The surface of Elongin-B considered here is a stretch of exposed beta sheet, bordered by loops, the end of a helix and the protein's long C-terminal tail. The binder designed to cover it was a nanobody of 119 residues. All structures and binding effects described here were predicted by computer, and none was measured.

Target sequence: MDVFLMIRHHKTTIFTDAKENTTVYELKRIVEGILKRPPEDQKLYKDDQLLDDNKTLGDCGFTSQTARPQAPATVGLAFRSSGDSFEPLRVEPFSSPPELPDVMKPQETSGSANEQAVQ

Starting nanobody: QVQLQESGGGLVQAGGSLRLSCAASGTISSLAPMGWYRQAPGKQREWVAGIFSRGYTNYADFVKGRFTISRDNAKNTVFLQMNSLKPEDTAVYYCNRLVFTDDGEPVPWGKGTQVTVSS

Computed backbone of the complex, before any changes:
């Protein structure tokens, strides 16, 4: 089951998809590939709850029904600042006005514009 | 670590077609969503199309119906098929991950590939 996420850190948003059985650690590896910070320097949150590396996204409450392309679920991201300290979780809105980016907006022209490009 | 190389640009007459390729080297995750962007002289870079790892796609209004994004996850390659090209499509085209930021946080960009559409 596919889940669609916004991983948010300050004013940066990473849009990604994953599976319900994807682990929190694997999601940190996706962040590492983009923002070049290793998983041990990351904390991921659902709302204010710290997510455990060995839990799946489904175990954390991310489901295909609540994390949809048109309404992706938010994952908060905080980075290690020094030694054992992490920055506080801070999620800023998009620039005013806060809007869903065009890539996530609904496609009104039947599903054909979004047809699967899977081989 | 991860390097993105755009190719397939060139000079084409209006009404023509080009197919752009975005090859990734290094450890790019097959789960990472990708996008095409373009920048014409004197204009800001703009998003053109996006594709998620499971094949969900979306397009900017100005290219809807003319461009098709696709991916080959086994080859870590993303494509942009551009048909019915217009002179206003002239730009340098870039591929990258689907990351948006309002605060100027650096997002690495490649050299891009030049598309020039003559009338």
């Amino acid at each position: 089951m596919d889940v669609f996420l916004m991983i948010r850190h300050h004013k940066t948003t990473i849009f990604t998809d994953a599976k319900e059985n994807t682990t929190v650690y694997e999601l940190k590896r996706i962040v590492e590939g983009i923002l070049k910070r290793p998983p041990e320097d990351q904390k991921l949150y659902k709302d204010d709850q710290l997510l455990d590396d060995n839990k799946t996204l489904g175990d954390c409450g991310f489901t295909s029904q609540t994390a949809r392309p048109q309404a992706p679920a938010t994952v908060g991201l905080a980075f290690r600042s020094s030694g054992d300290s992490f920055e506080p979780l801070r999620v800023e809105p998009f620039s005013s006005p806060p809007e869903l980016p065009d890539v996530m907006k609904p496609q009104e022209t039947s599903g054909s514009a979004n047809e699967q490009a899977v081989q | 670590q991860v390097q993105l190389q755009e190719s397939g640009g060139g000079l084409v007459q209006a009404g023509g077609s080009l197919r752009l390729s975005c090859a990734a080297s290094g450890t790019i995750s097959s789960l990472a969503p990708m996008g095409w962007y373009r920048q014409a002289p004197g204009k800001q870079r703009e998003w053109v199309a996006g594709i998620f790892s499971r094949g969900y796609t979306n397009y900017a209004d100005f290219v809807k119906g003319r461009f098709t994004i696709s991916r080959d996850n086994a080859k870590n390659t993303v494509f942009l098929q551009m048909n019915s090209l217009k002179p206003e499509d002239t730009a340098v085209y870039y591929c990258n991950r689907l990351v948006f930021t309002d605060d100027g946080e650096p997002v690495p960009w490649g050299k891009g590939t030049q598309v020039t559409v003559s009338s």

Residues are numbered sequentially along each chain, not by an antibody scheme. Replaced residues always belong to the nanobody, and the partners they touch belong to the target. Each step was built on, and compared with, the current lead. At first this was the starting nanobody, which the model could not place reliably on the target.

## Step 1: Pro33Val + Gly55Gln

These replacements fell in CDR1 and CDR2, the first two binding loops, where the uncertain starting pose left the old contacts unknown. The pair was predicted to be tolerated, without a gain, and was not kept. Val33 rested against the target's Thr16, while Gln55 found no lasting partner.

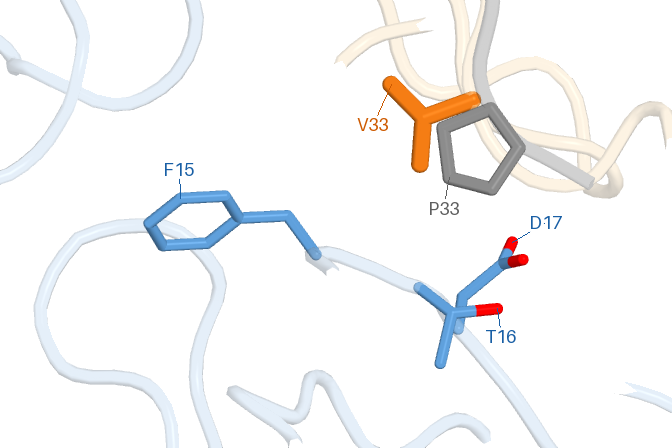
Pro33Val near target Phe15, Thr16 and Asp17, with the old side chain gray, the new one orange and target residues blue. Throughout, dashed lines are the polar contacts of just the one model drawn; only those that persist from model to model count as bonds in the text.

## Step 2: Leu31Pro + Ile51His + Tyr56Ser

One replacement lay in CDR1 and the others in CDR2, again at positions without known partners. The variant was a poorer predicted binder and was dropped. It could not be placed reliably either, so no contacts explained the decline.

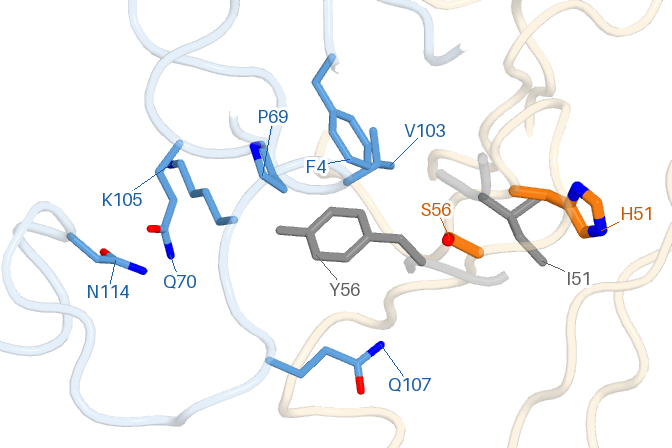
Tyr56Ser and Ile51His, with target residues including Phe4, Pro69 and Gln70.

## Step 3: Thr57Val + Asn58Glu + Phe100Tyr

This step altered neighbors in CDR2 and added a hydroxyl to a ring in CDR3, all with undefined contacts. It came out behind in the prediction and was set aside. The pose remained uncertain, and no single replacement could be blamed.

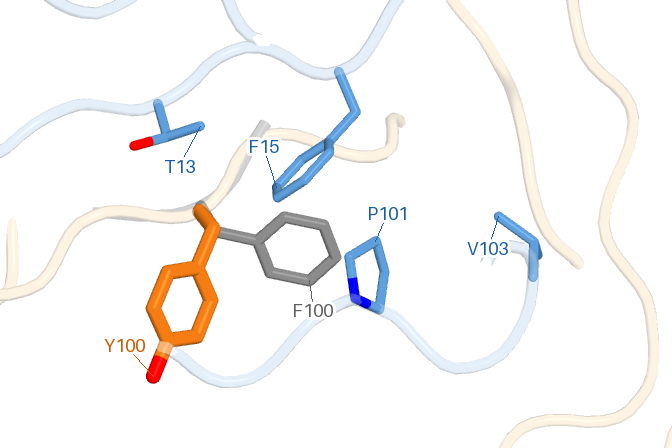
Phe100Tyr near target Thr13, Phe15, Pro101 and Val103.

## Step 4: Pro33Ala + Tyr56Arg + Val99Asp

Each loop received a replacement, with the old partners still unknown. By the model, this variant was less likely to bind, and the starting design remained the current lead. New charges can be costly to bury, but there was no dependable pose in which to check that idea.

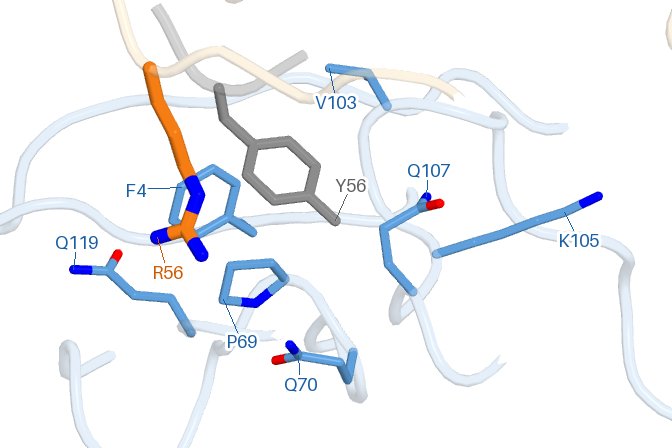
Tyr56Arg, with target residues including Phe4, Pro69 and Gln70.

## Step 5: Ser53Thr + Thr57Gly + Asp102Glu

Ser53 and Thr57 in CDR2 and Asp102 in CDR3 had no established contacts. The variant came out level in the prediction and was not adopted. Thr53 hydrogen-bonded to the target's Asp17, Glu102 lay against Lys11 with a hydrogen bond between their backbones, and Gly57 had no steady partner. Plausible polar contacts did not by themselves signal an improvement.

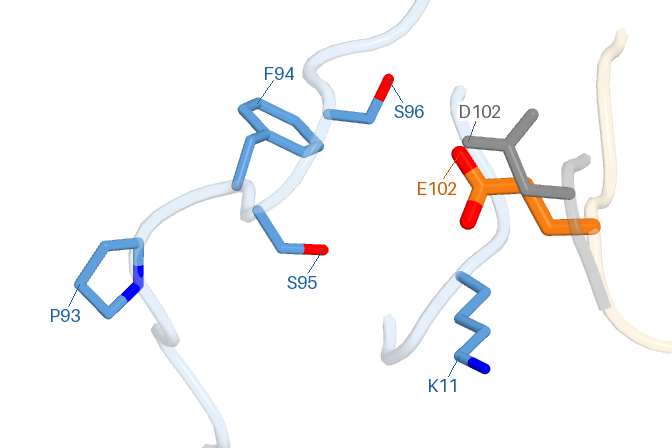
Asp102Glu near target Lys11, Phe94 and Ser95.

## Step 6: Tyr56Ala + Asn58Ile

In CDR2, a large ring gave way to a methyl group and an amide to a branched hydrocarbon. Neither old residue had known partners. The combination was predicted to be advantageous and became the current lead.

The nanobody now had a defined pose, with Ala56 against the target's Phe4 and Pro69, and Ile58 against Pro69 and Gln70. Phenylalanine and proline offer nonpolar faces, so a compact, hydrophobic pair probably suited this patch, though the two contributions could not be separated.

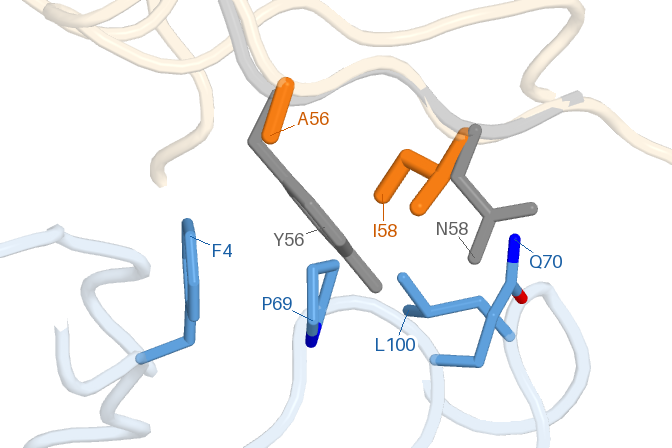
Asn58Ile and Tyr56Ala near target Phe4, Pro69 and Gln70, with the old binder laid onto the new pose.

## Step 7: Ile58His + Val99Tyr + Asp102Glu

Ile58 had touched the target's Pro69 and Gln70, while in CDR3 Val99 met Ile14 and Asp102 met Lys11. Replacing them was predicted to be severely damaging, and the variant was discarded. It had no reliable pose. Histidine may have been too polar for the proline patch, or tyrosine too bulky beside Ile14.

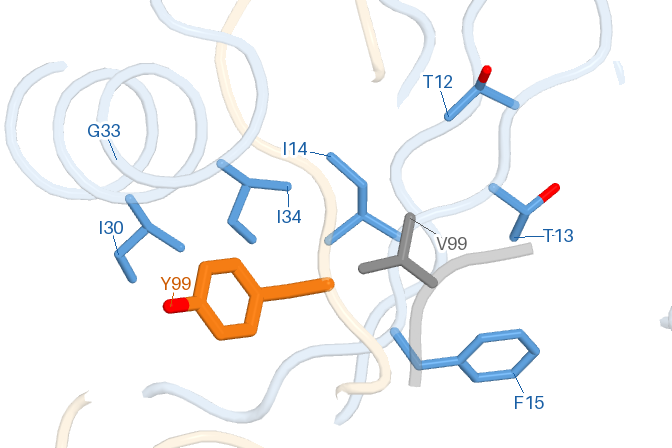
Val99Tyr near target Ile14, Phe15 and Ile34, with the variant laid onto the earlier design's pose.

## Step 8: Pro33Ala + Phe52Tyr + Phe100Tyr

Pro33 only grazed the target strand from Phe15 to Asp17. Phe52 in CDR2 covered that stretch along with Phe4 and Pro69. Phe100 touched Phe15 and Met104, and its backbone hydrogen-bonded to that of Thr13. The variant was a better predicted binder and became the current lead.

In a shifted pose, Ala33 settled on Phe15. Tyr52 kept the old ring's partners except Phe15 and gained a hydrogen bond to the backbone of Pro69. Tyr100 retained the Thr13 bond but now met Phe94 and Val103. Elsewhere, the nanobody's Arg54 reached Asp17 and its Asp103 reached Lys11.

Pro33Ala and Phe100Tyr had each appeared in an unsuccessful combination, which made the new bond from Tyr52 an attractive explanation, although their surroundings had also changed.

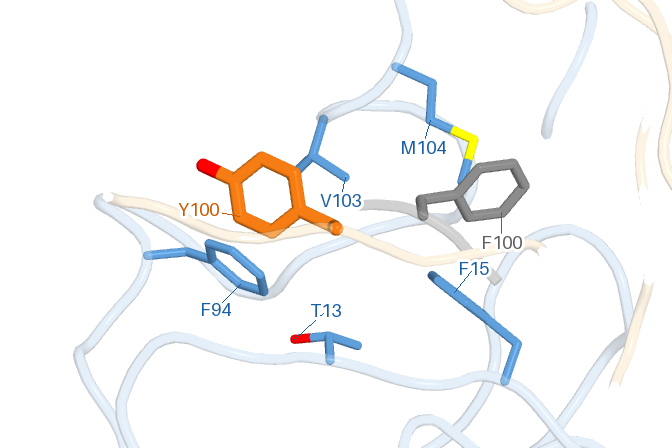
Phe100Tyr near target Thr13, Phe15, Phe94, Val103 and Met104.

## Step 9: Tyr52Phe + Ala56Tyr

Both positions returned to their starting residues. Tyr52 had spanned the sheet and bonded to the target's Pro69, and Ala56 had touched Phe4 and Pro69. The reversal came out behind in the prediction and was not kept.

Phe52 lost its hold on Pro69. Tyr56 gained a hydrogen bond to Gln70, but the pose moved, separating the nanobody's Ile58 from Pro69 and Gln70 and its framework Trp47 from Met104. The new bond apparently did not repay these losses.

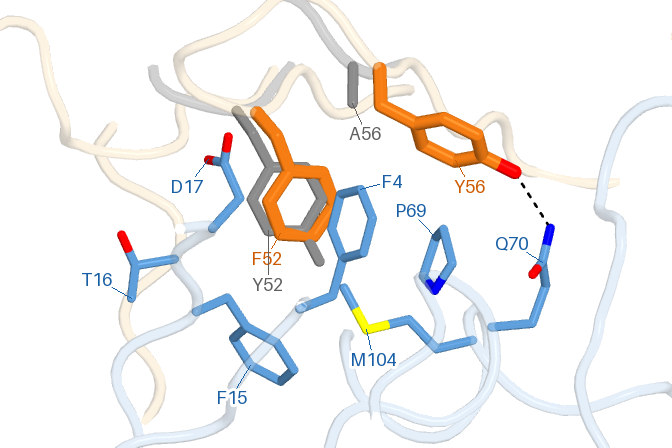
Tyr52Phe and Ala56Tyr, with target residues including Phe4, Pro69 and Gln70.

## Step 10: Thr27Arg + Tyr52Leu + Ile58Leu

Thr27 in CDR1 brushed the target's Lys36, Tyr52 bridged the sheet and Pro69, and Ile58 touched Pro69, Gln70 and Leu100. The model made this variant far less likely to bind, and it was dropped. No dependable pose survived. Leucine lacks tyrosine's flat ring and hydroxyl, a plausible cause, though the other replacements could have contributed.

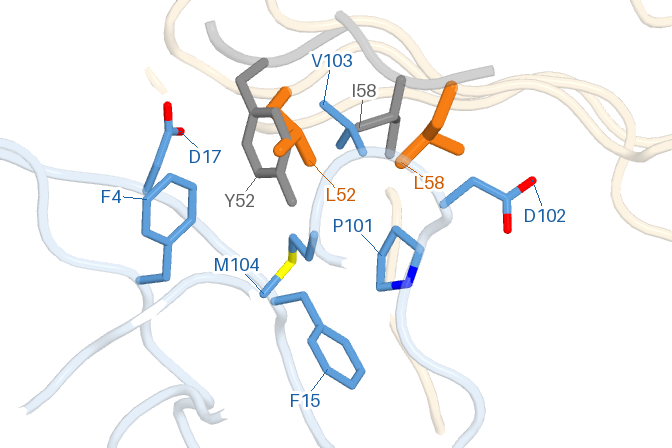
Tyr52Leu and Ile58Leu, with target residues including Phe4, Phe15 and Asp17.

## Step 11: Ala32Asn + Val107Gly

Ala32 in CDR1 made slight contact with the target's Ile34, and Val107 in CDR3 had no steady partner. The pair came out ahead in the prediction and was carried forward as the current lead.

Asn32 still only grazed Ile34, and Gly107 stayed free. The pose shifted, bringing the nanobody's Tyr52 onto Phe15 and loosening its Asp103 from Lys11. The replaced residues' own contacts did not explain the gain, which may have come from altered loop shapes.

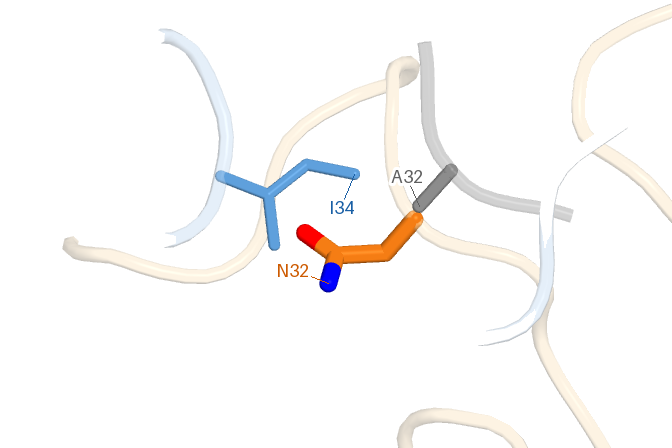
Ala32Asn beside target Ile34.

## Step 12: Tyr52Asp + Ile58Thr + Asp103Glu

Tyr52 now touched the target's Phe4, Phe15, Thr16, Asp17 and Pro69. Ile58 met Pro69, Gln70 and Val103, while Asp103 in CDR3 skimmed Lys11 and Thr13. The result was a much poorer predicted binder and was set aside.

The model could no longer place it. Asp52 would put a negative charge among hydrophobic residues and near Asp17, and Thr58 would offer less nonpolar surface, so both were plausible liabilities.

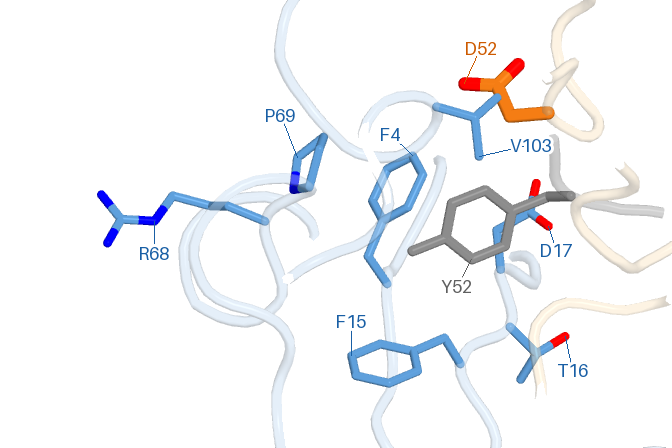
Tyr52Asp, with target residues including Phe4, Phe15, Asp17 and Pro69.

## Step 13: Tyr52Leu + Thr101Gln

Tyr52 held the same broad footprint, whereas Thr101 in CDR3 scarcely reached the target's Leu100. The change was predicted to be strongly damaging and was not retained. Again the pose became unreliable. With only a marginal contact altered alongside it, suspicion fell mainly on Leu52, suggesting that hydrophobicity alone was insufficient there.

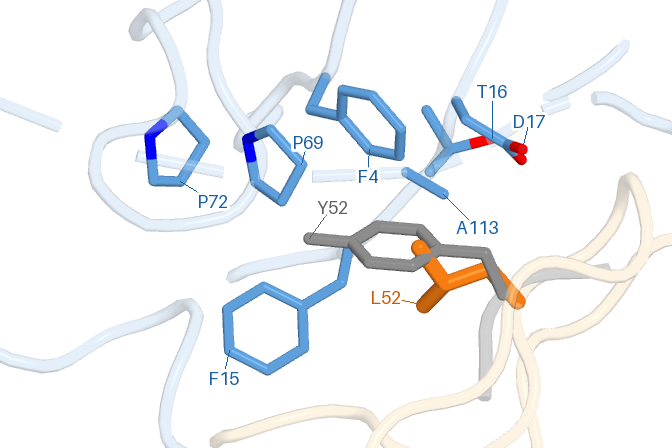
Tyr52Leu near target Phe4, Phe15, Thr16, Asp17 and Pro69.

## Step 14: Ser53Tyr + Asp102Gly

Ser53 hydrogen-bonded to the target's Asp17, and Asp102 lay against and bonded to Ser95. Their replacement was predicted to be tolerated, but brought no advantage, so the current lead stood.

Tyr53 only brushed Asp17, and Gly102 had no lasting contact. As the pose adjusted, the nanobody's Tyr100 gained Thr13 and lost the target's Leu100. The vanished hydrogen bonds seemed dispensable, perhaps because water could satisfy the same groups.

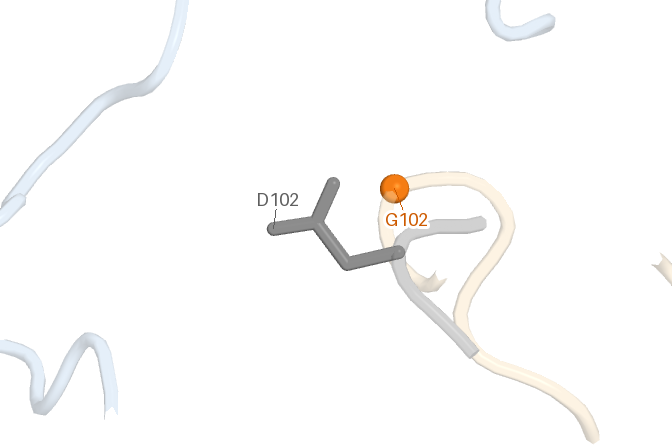
Asp102Gly with the old binder laid onto the new pose, and no target residue close enough to be drawn.

## Step 15: Tyr52Gly + Tyr100Phe

Tyr52 linked the sheet to the target's Pro69, and Tyr100 rested on Phe94 and Leu100 in the target's tail. This variant came out far behind in the prediction and was discarded.

Gly52 kept just a faint contact with Asp17, and the nanobody's Ile58 left Gln70 as the pose moved. Phe100 returned to Phe15 and Met104, with a backbone bond to Thr13. Since an earlier lead had carried Phe100, the space left by removing the side chain at 52 was the likelier cause.

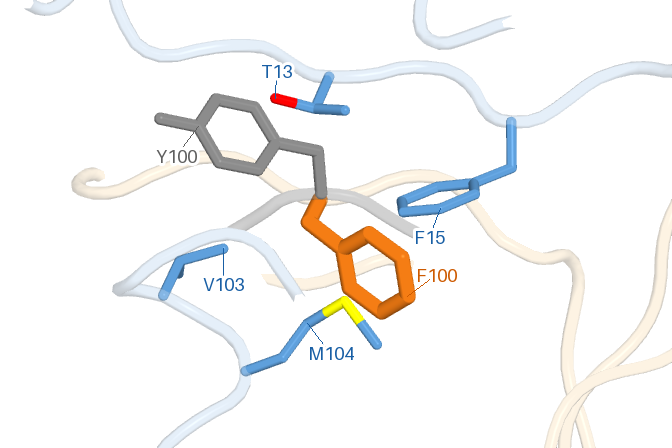
Tyr100Phe near target Thr13, Phe15, Val103 and Met104, with the old binder laid onto the new pose.

## Step 16: Leu31Ala + Asp103Tyr

Leu31 sat against Gly33 and Ile34 at the end of the target's helix, and Asp103 lightly touched Lys11 and Thr13. The variant was less likely to bind, by the model, and was dropped. In the shifted pose, Ala31 hardly reached Ile34 and Tyr103 found no partner. Alanine was probably too short to preserve the hydrophobic contact.

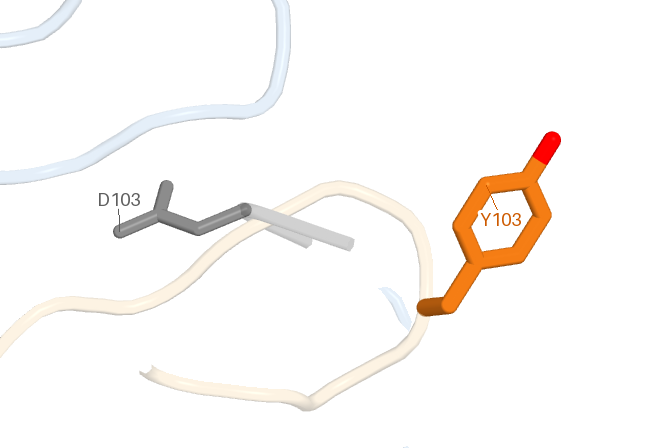
Asp103Tyr with the old binder laid onto the new pose, and no target residue near enough to be drawn.

## Step 17: Ile28Leu + Tyr52Phe

Ile28 in CDR1 had no steady partner, while Tyr52 combined its ring contacts with the hydrogen bond to the target's Pro69 backbone. The pair was predicted to be damaging and was not kept.

Leu28 remained free. Phe52 kept all the ring's partners and added the target's Leu100, but could not make the bond, and the nanobody's Tyr100 slipped off Phe94. Although not a single replacement, this was the clearest hint that the hydroxyl mattered.

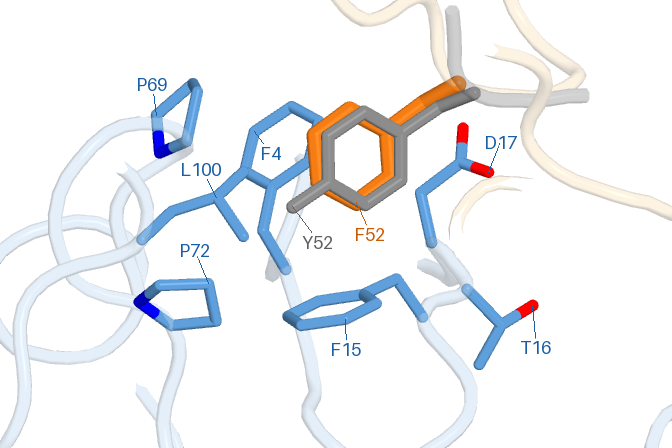
Tyr52Phe, with target residues including Phe4, Phe15, Pro69 and Leu100.

## Step 18: Leu31Tyr + Arg54His

Leu31 touched the target's Gly33 and Ile34. Arg54 in CDR2 formed salt bridges with Asp2 and Asp17 and a backbone hydrogen bond to Asp17, though it lay near the like-charged Lys19. The variant was a poorer predicted binder, leaving the current lead in place.

Tyr31 lost the helix contact. His54 still hydrogen-bonded to Asp17 but made no salt bridge, as expected of a shorter, mostly neutral side chain. The shifted pose allowed a salt bridge from the nanobody's Asp103 to Lys11, which apparently did not compensate.

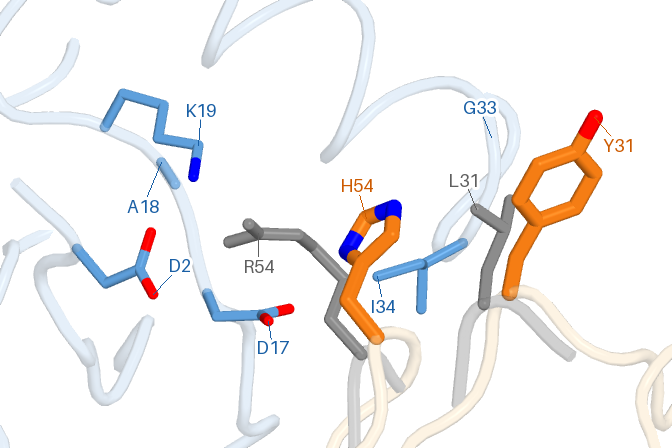
Arg54His and Leu31Tyr, with target residues including Asp2, Asp17, Lys19, Gly33 and Ile34.

## Step 19: Tyr52Ile + Asp103Gln

Tyr52 again spanned the sheet and Pro69, while Asp103 had only glancing contacts with the target's Lys11 and Thr13. The model made the variant much less likely to bind, and it was dropped. It had no reliable pose. Like leucine, isoleucine probably could not reproduce the ring's reach or flat face.

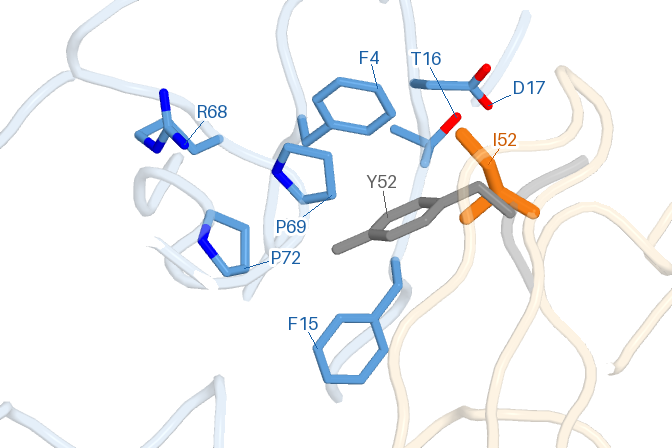
Tyr52Ile near target Phe4, Phe15, Asp17 and Pro69, with the variant laid onto the earlier design's pose.

## What this surface asks of a binder

The best design came from step 11 and carried Ala32Asn + Pro33Ala + Phe52Tyr + Tyr56Ala + Asn58Ile + Phe100Tyr + Val107Gly. It was a far better predicted binder than the start, with a confidently modelled interface.

Final nanobody: QVQLQESGGGLVQAGGSLRLSCAASGTISSLNAMGWYRQAPGKQREWVAGIYSRGATIYADFVKGRFTISRDNAKNTVFLQMNSLKPEDTAVYYCNRLVYTDDGEPGPWGKGTQVTVSS

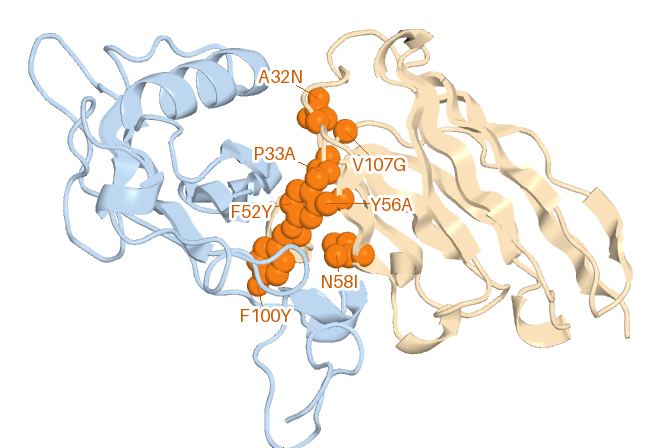
The final complex, with the target pale blue, the binder pale orange and side chains that differ from the start shown as orange spheres.

The predictions favored an interface centered on CDR2, though every position was tested alongside other changes. The strongest pattern was tyrosine at nanobody position 52, its ring covering the target's Phe4 and Phe15 to Asp17, and its hydroxyl apparently anchoring it to the Pro69 backbone. Beside it, small Ala56 and hydrophobic Ile58 suited the patch around Pro69, while Arg54 supplied a long, positive side chain for Asp2 and Asp17.

Around this center, the favored design set Leu31 against the target's Gly33 and Ile34, and Ala33 and Leu98 against Phe15. Its Tyr100 met Phe94 and Leu100 in the target's tail, and its Trp47 met Pro101. The hydrogen bonds from nanobody positions 53 and 102 appeared optional.

The predictions argued most strongly against aliphatic, acidic or absent side chains at 52, and more mildly against phenylalanine there. They also disfavored combinations that put bulk at 56, polar residues at 58, a smaller or larger residue at 31, or histidine in place of the charge at 54.